# Mutations in a nanobody modelled against a replication factor A related protein

The starting design was a nanobody (VHH) modelled against a mostly β-strand surface of a replication factor A related protein from Methanobacteriaceae. All structures and effects on binding are a prediction model's estimates, presumably reasonable but never measured.

Target sequence: MKPEHRMDTISKLEEGAETPVTGRVMKISSPRTFTTRKGREGKLANVIIADDTGELRAVFWTENIKLLKKFREGDVIRIKDVNIRGGFGGRKEAHLMPRSTVEVLDPLEHHHHHH

Starting nanobody: QVQLQESGGGLVQPGGSLRLSCAASGRTIRTDDASWFRQAPGKEREFVAVAYALSDFTFYADSVQGRFTVSRDDAKNTVYLQMNSLKPEDTAVYYCAIKDRLPYSPSSPYWGQGTQVTVSS

Computed backbone of the complex, before any changes:
Amino acid sequence: MKPEHRMDTISKLEEGAETPVTGRVMKISSPRTFTTRKGREGKLANVIIADDTGELRAVFWTENIKLLKKFREGDVIRIKDVNIRGGFGGRKEAHLMPRSTVEVLDPLEHHHHHH
Amino acid sequence: QVQLQESGGGLVQPGGSLRLSCAASGRTIRTDDASWFRQAPGKEREFVAVAYALSDFTFYADSVQGRFTVSRDDAKNTVYLQMNSLKPEDTAVYYCAIKDRLPYSPSSPYWGQGTQVTVSS
Repeated sequence: MKPEHRMDTISKLEEGAETPVTGRVMKISSPRTFTTRKGREGKLANVIIADDTGELRAVFWTENIKLLKKFREGDVIRIKDVNIRGGFGGRKEAHLMPRSTVEVLDPLEHHHHHH
Repeated sequence: QVQLQESGGGLVQPGGSLRLSCAASGRTIRTDDASWFRQAPGKEREFVAVAYALSDFTFYADSVQGRFTVSRDDAKNTVYLQMNSLKPEDTAVYYCAIKDRLPYSPSSPYWGQGTQVTVSS
């Protein structure tokens, strides 16, 4: 059963917002390196998350790469403090910020602690 | 200056295949998302497919999912669209577009001039 007022569903995200986003991890890219115009190296990884309203590309930047070890494909995660930006086709994207955090939202598995 | 040159369009029968290419010059595309759009006469331009920067992830409009494949060859600075099982409703001018995804970069896309694809009996 869905809550009637899920304001953070993927389909309701608005460009320019700074907001949490929630979804099931569908795909995780390996981090790839890049070089800025000033010659500084960085890393970028793409994570696709989905809910029942759509899919969302979440972009993990250099400072966020450490967060990738907290989750796997299939986990439901909440990413706090993402910036929503527009992409091709009118699709929204979530860009993480240095302060962004990730929480794994699958408590039923952890409550039982089975072997 | 940045230029995108599409090629590979033409006339094809329903059920046929075409492969479009988009050669970029004036910038390297490795850190760009690369996309195809199309515009049929009297209709608005619509998204077809995207190959995301710095990954092998792709995304497709529902109308082409399973029939079209977008790919990129960053070493050749070129984007491709393989179109299989073509239908008359795929008739359109197809445009290549790229958009820089690095932070602090201009966010406006660069667009190609388009290549005509006509699917007709």

Residues are numbered sequentially along each chain, not by an antibody scheme. Target F88 sat among binder D33 and S35 of CDR1, framework F37 and F47, and A97, K99 and P109 of CDR3. Binder D33 also formed a salt bridge with target R57. In CDR2, L54 lay against target R32, F34 and L44, and binder F57 covered a patch around target N46 and I48. In CDR3, R101 reached target E93 and H95, while L102 and P103 rested on target F34 and W61, respectively.

(1) A34V, in CDR1, was predicted to be neutral. Alanine and valine both only grazed target F88, so the added methyl groups brought no new contact. The starting design remained the running best.

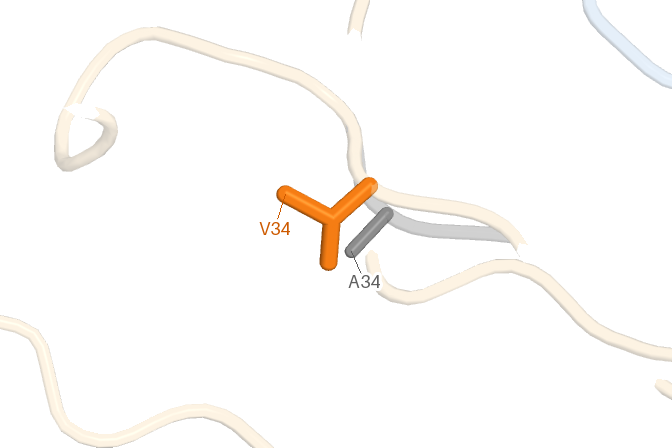
A34V, with the old side chain gray and the new one orange; target residues, blue in close-ups, are too distant to be drawn here. The close-ups each come from a single predicted structure, whose polar contacts are dashed; a bond that most other predictions lack is treated as absent in the text.

(2) S35T, also in CDR1, was expected to reduce affinity and was dropped. Threonine still touched target F88, and binder Y52 gained a hydrogen bond to target R91. However, binder D33 lost contact with F88, and binder F47 with both F88 and target G89. The extra bulk may have disturbed the fit around the target's aromatic ring.

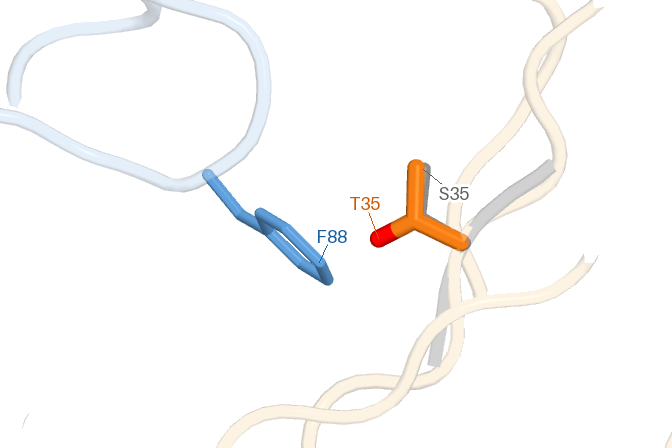
S35T with target F88.

(3) With D56Y, in CDR2, computed binding was essentially unchanged. Aspartate had only brushed target R32, whereas tyrosine hydrogen-bonded to it. The new bond brought no evident advantage, and the mutation was not kept.

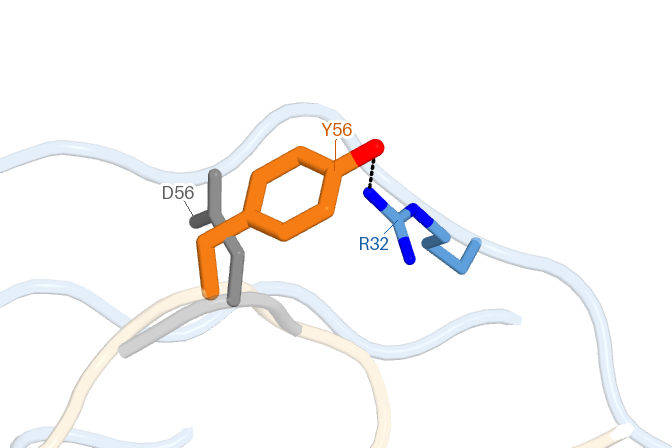
D56Y with target R32.

(4) S35M was predicted to destabilize the complex. Methionine lay against target F88 as serine had, but binder A97 lost its contact with that ring. Together with S35T, this suggested little room for anything larger than serine, which was retained.

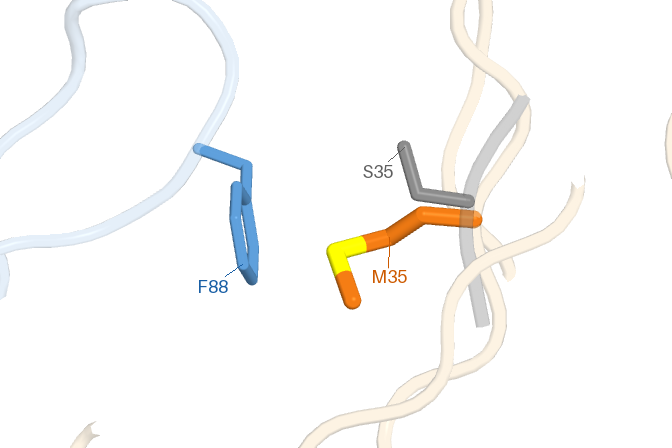
S35M with target F88.

(5) The CDR2 variant F57Q was predicted to bind more weakly and was set aside. Phenylalanine had covered target K27, I28, S29, N46 and I48. Glutamine hydrogen-bonded to S29 and N46 and stayed against N46, but left the rest of the patch. These bonds, and a new contact between binder T31 and target F34, apparently did not repay the lost nonpolar packing.

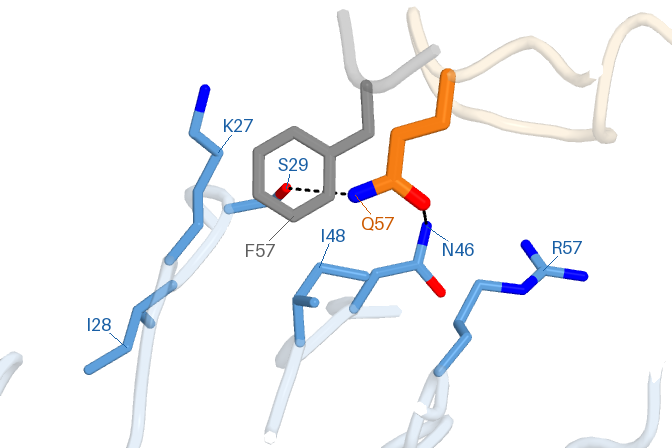
F57Q with target K27, I28, S29, N46, I48 and R57.

(6) D33N, in CDR1, was predicted to be strongly deleterious and was rejected. Aspartate had paired with target R57 and touched target F88, although it lay near the like-charged target E93. The variant could not be placed reliably on the target. Because asparagine is similar in size but uncharged, the salt bridge was probably the important loss.

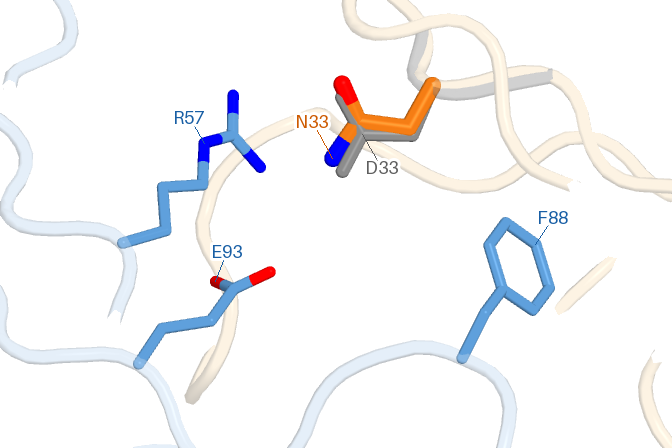
D33N laid onto the earlier design's pose, with target R57, F88 and E93.

(7) D33K sent computed binding sharply down, again leaving no dependable pose. Lysine could in principle complement target E93, but it would also put a positive charge beside target R57. Both replacements pointed to a need for the acid, and D33 stayed.

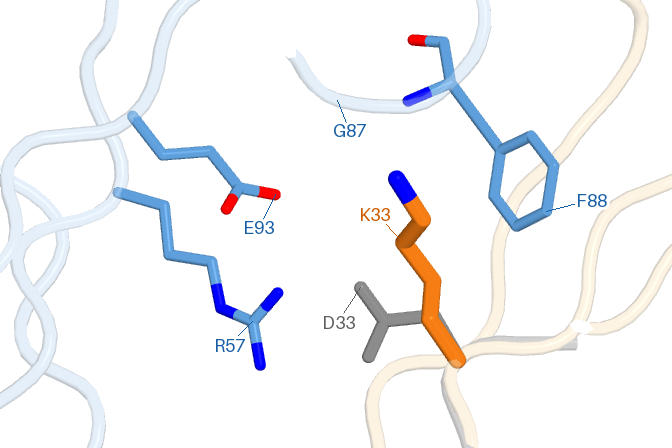
D33K laid onto the earlier design's pose, with target R57, G87, F88 and E93.

(8) F57A was expected to reduce affinity greatly and was discarded. The modelled binding mode became uncertain, so new contacts could not be assigned. A methyl group was presumably too small to cover the patch around target K27, N46 and I48.

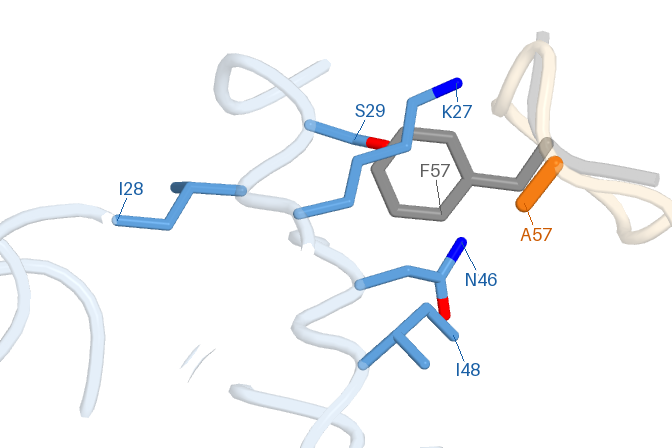
F57A with target K27, I28, S29, N46 and I48.

(9) The CDR2 variant L54F was predicted to bind far more weakly. Leucine had fitted against target R32, F34 and L44, whereas phenylalanine gave no trustworthy placement. Both are hydrophobic, so the ring's size or rigid shape was the likelier problem. Leucine was kept.

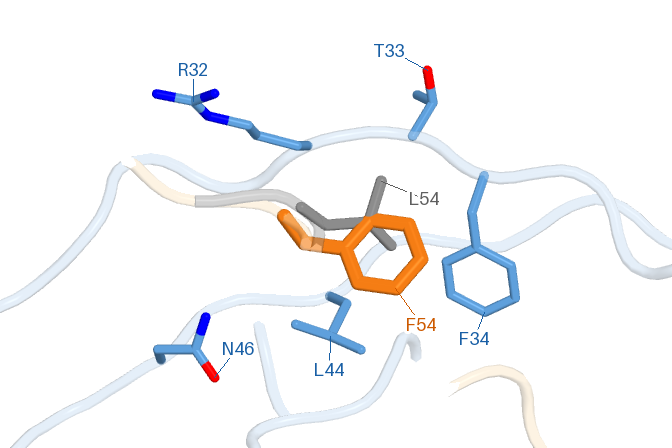
L54F with target R32, T33, F34, L44 and N46.

(10) P109R, in CDR3, was predicted to destabilize the complex severely and was not adopted. Proline had lined the pocket for target F88, and no reliable pose emerged with arginine. A long, charged side chain may have suited that pocket poorly, or the loop may have needed proline's rigidity.

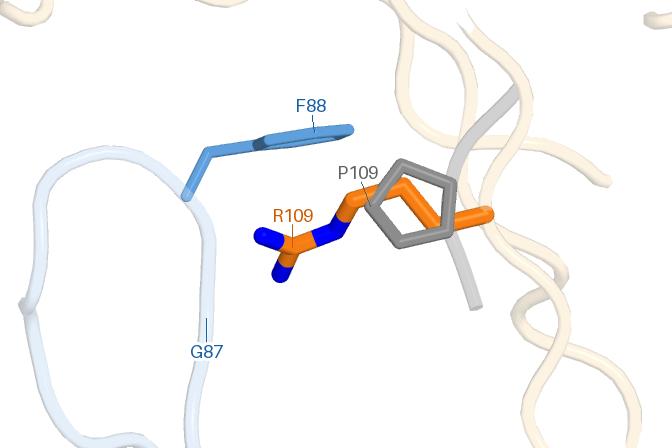
P109R with target G87 and F88.

(11) Computed binding went down with Y52S, in CDR2. Tyrosine had lain against target R57, while serine hydrogen-bonded to it. The salt bridge from binder D33 to R57 disappeared, as did the hydrogen bond from binder R30 to the target T33 backbone. New contacts, including a salt bridge between binder D56 and target R32, did not compensate. The tyrosine, which was retained, may have held R57 in position for D33.

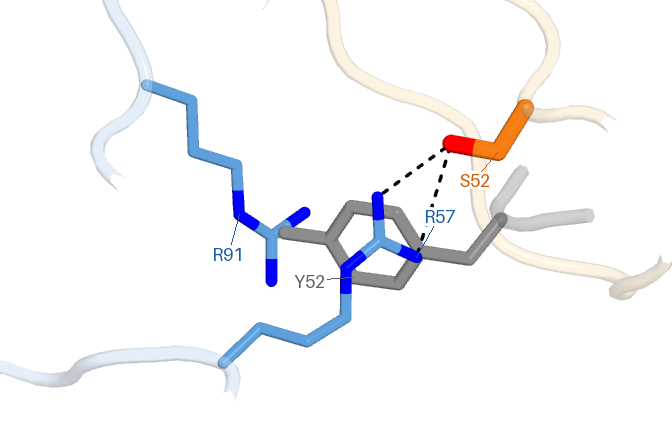
Y52S with target R57 and R91.

(12) The F57I variant was predicted to bind more tightly and became the running best. Isoleucine kept phenylalanine's contacts with target K27, S29, N46 and I48, though not I28, and neighbouring binder D56 gained a salt bridge to K27. Considered alongside glutamine and alanine, this suggested that the patch favored a substantial nonpolar side chain but did not need a ring.

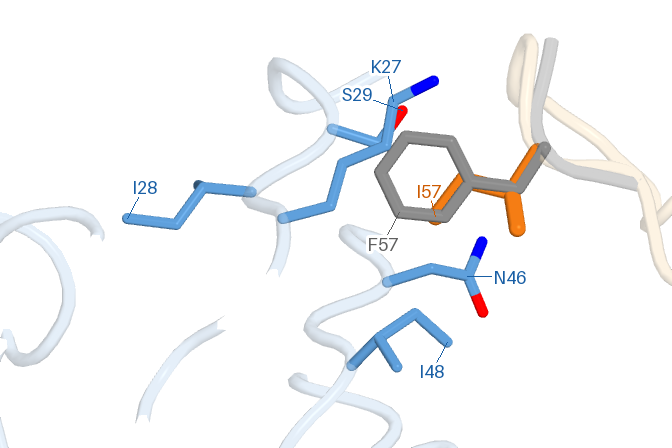
F57I with target K27, I28, S29, N46 and I48.

(13) D100Q, in CDR3 of the F57I design, was predicted to be highly deleterious and was rejected. Aspartate had formed a salt bridge with target R37, and the variant had no well-defined pose. The acid may have helped to settle this loop, where it lay between the positive binder residues K99 and R101.

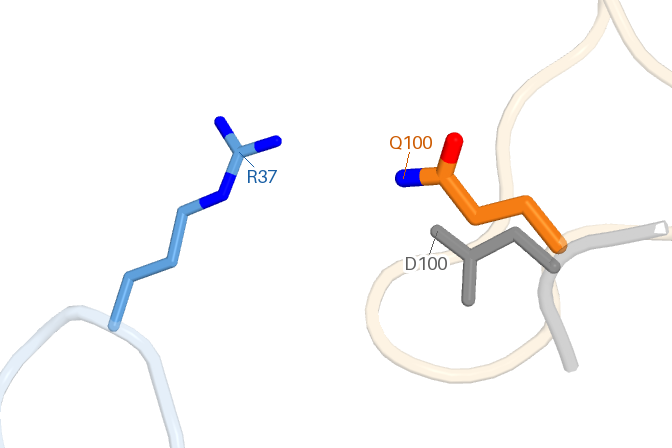
D100Q with target R37.

(14) R27K, in CDR1, was expected to leave affinity about the same and was not carried forward. Arginine had sat near the like-charged target R37, whereas lysine made no persistent target contact. The backbone of binder A53 regained a hydrogen bond to target N46, without apparent net benefit.

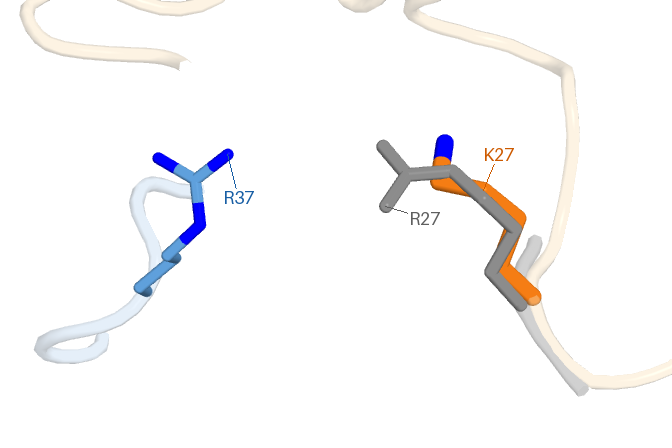
R27K with target R37.

(15) P103K, in CDR3, lowered computed binding. Proline had rested against target F34 and W61, while lysine merely skimmed target R85. Losing the packing against these aromatic rings was a plausible cause, and proline stayed.

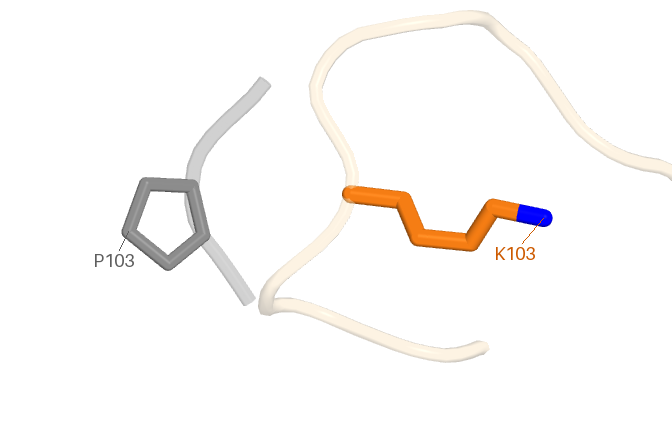
P103K, with the old binder laid onto the new pose and no target residue near enough to be drawn.

(16) R101I, in CDR3, was expected to enhance affinity greatly. Arginine had made a salt bridge with target E93 and a hydrogen bond to target H95, but lay close to the positive target R57. Isoleucine instead settled against target L44 and W61. Binder T31 gained contact with target F34, binder L102 with W61, and the binder A53 backbone with target N46, while binder D56 lost its salt bridge and P103 its contact with F34. Hydrophobic packing and relief of repulsion probably outweighed the lost polar bonds. F57I/R101I became the running best.

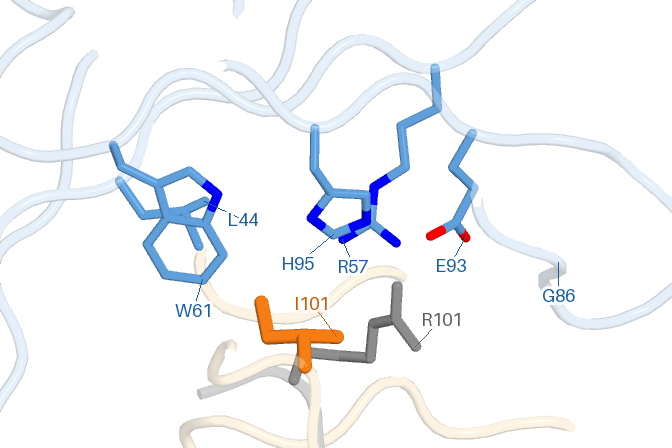
R101I with target L44, R57, W61, G86, E93 and H95.

(17) D100Q, made in the F57I/R101I design, was predicted to be beneficial and was kept. The salt bridge to target R37 was lost, and glutamine found no lasting target partner. However, the backbones of binder L102 and P103 gained hydrogen bonds to target R85, as L102 left target F34 and W61. Binder F59 also reached target I48. The same mutation had been predicted to be highly deleterious beside R101, so its effect depended on that neighbour. With I101 anchoring the loop and the adjacent arginine gone, CDR3 may have been free to rearrange without the acid.

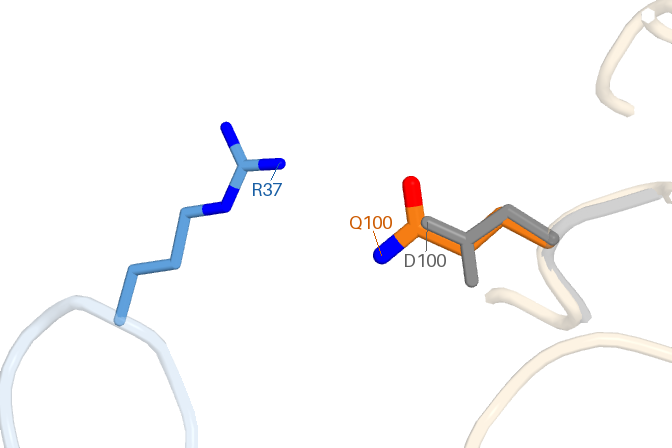
D100Q with target R37.

The best design overall was F57I/D100Q/R101I, which was predicted to bind far more tightly than the starting nanobody and had a confidently modelled interface.

Final nanobody: QVQLQESGGGLVQPGGSLRLSCAASGRTIRTDDASWFRQAPGKEREFVAVAYALSDITFYADSVQGRFTVSRDDAKNTVYLQMNSLKPEDTAVYYCAIKQILPYSPSSPYWGQGTQVTVSS

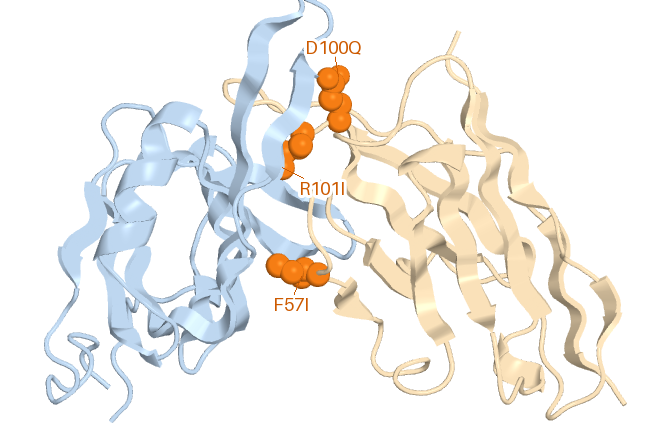
The whole final complex, with the target pale blue, the binder pale orange and the side chains that differ from the start as orange spheres.

Overall, the predictions favored a snug pocket for target F88, lined in the final binder by D33, S35, F37, F47, V50, A97, K99 and P109. They favored an acid at binder position 33 and tyrosine at 52, both meeting target R57. Aliphatic side chains were preferred on the nearby patches: binder L54 against target R32, F34 and L44; binder I57 against target K27, N46 and I48; and binder I101 against target L44, V59, W61 and H95. Proline was favored at binder position 103, against target W61. Glutamine at binder position 100, accompanied by backbone hydrogen bonds from CDR3 to target R85, was favored only once I101 was present.

In the binder, the predictions argued against enlarging S35 or L54, neutralizing or reversing the charge of D33, shrinking position 57 to alanine, and replacing P103 or P109 with long, basic side chains. They also disfavored trading the packing at positions 52 and 57 for hydrogen bonds.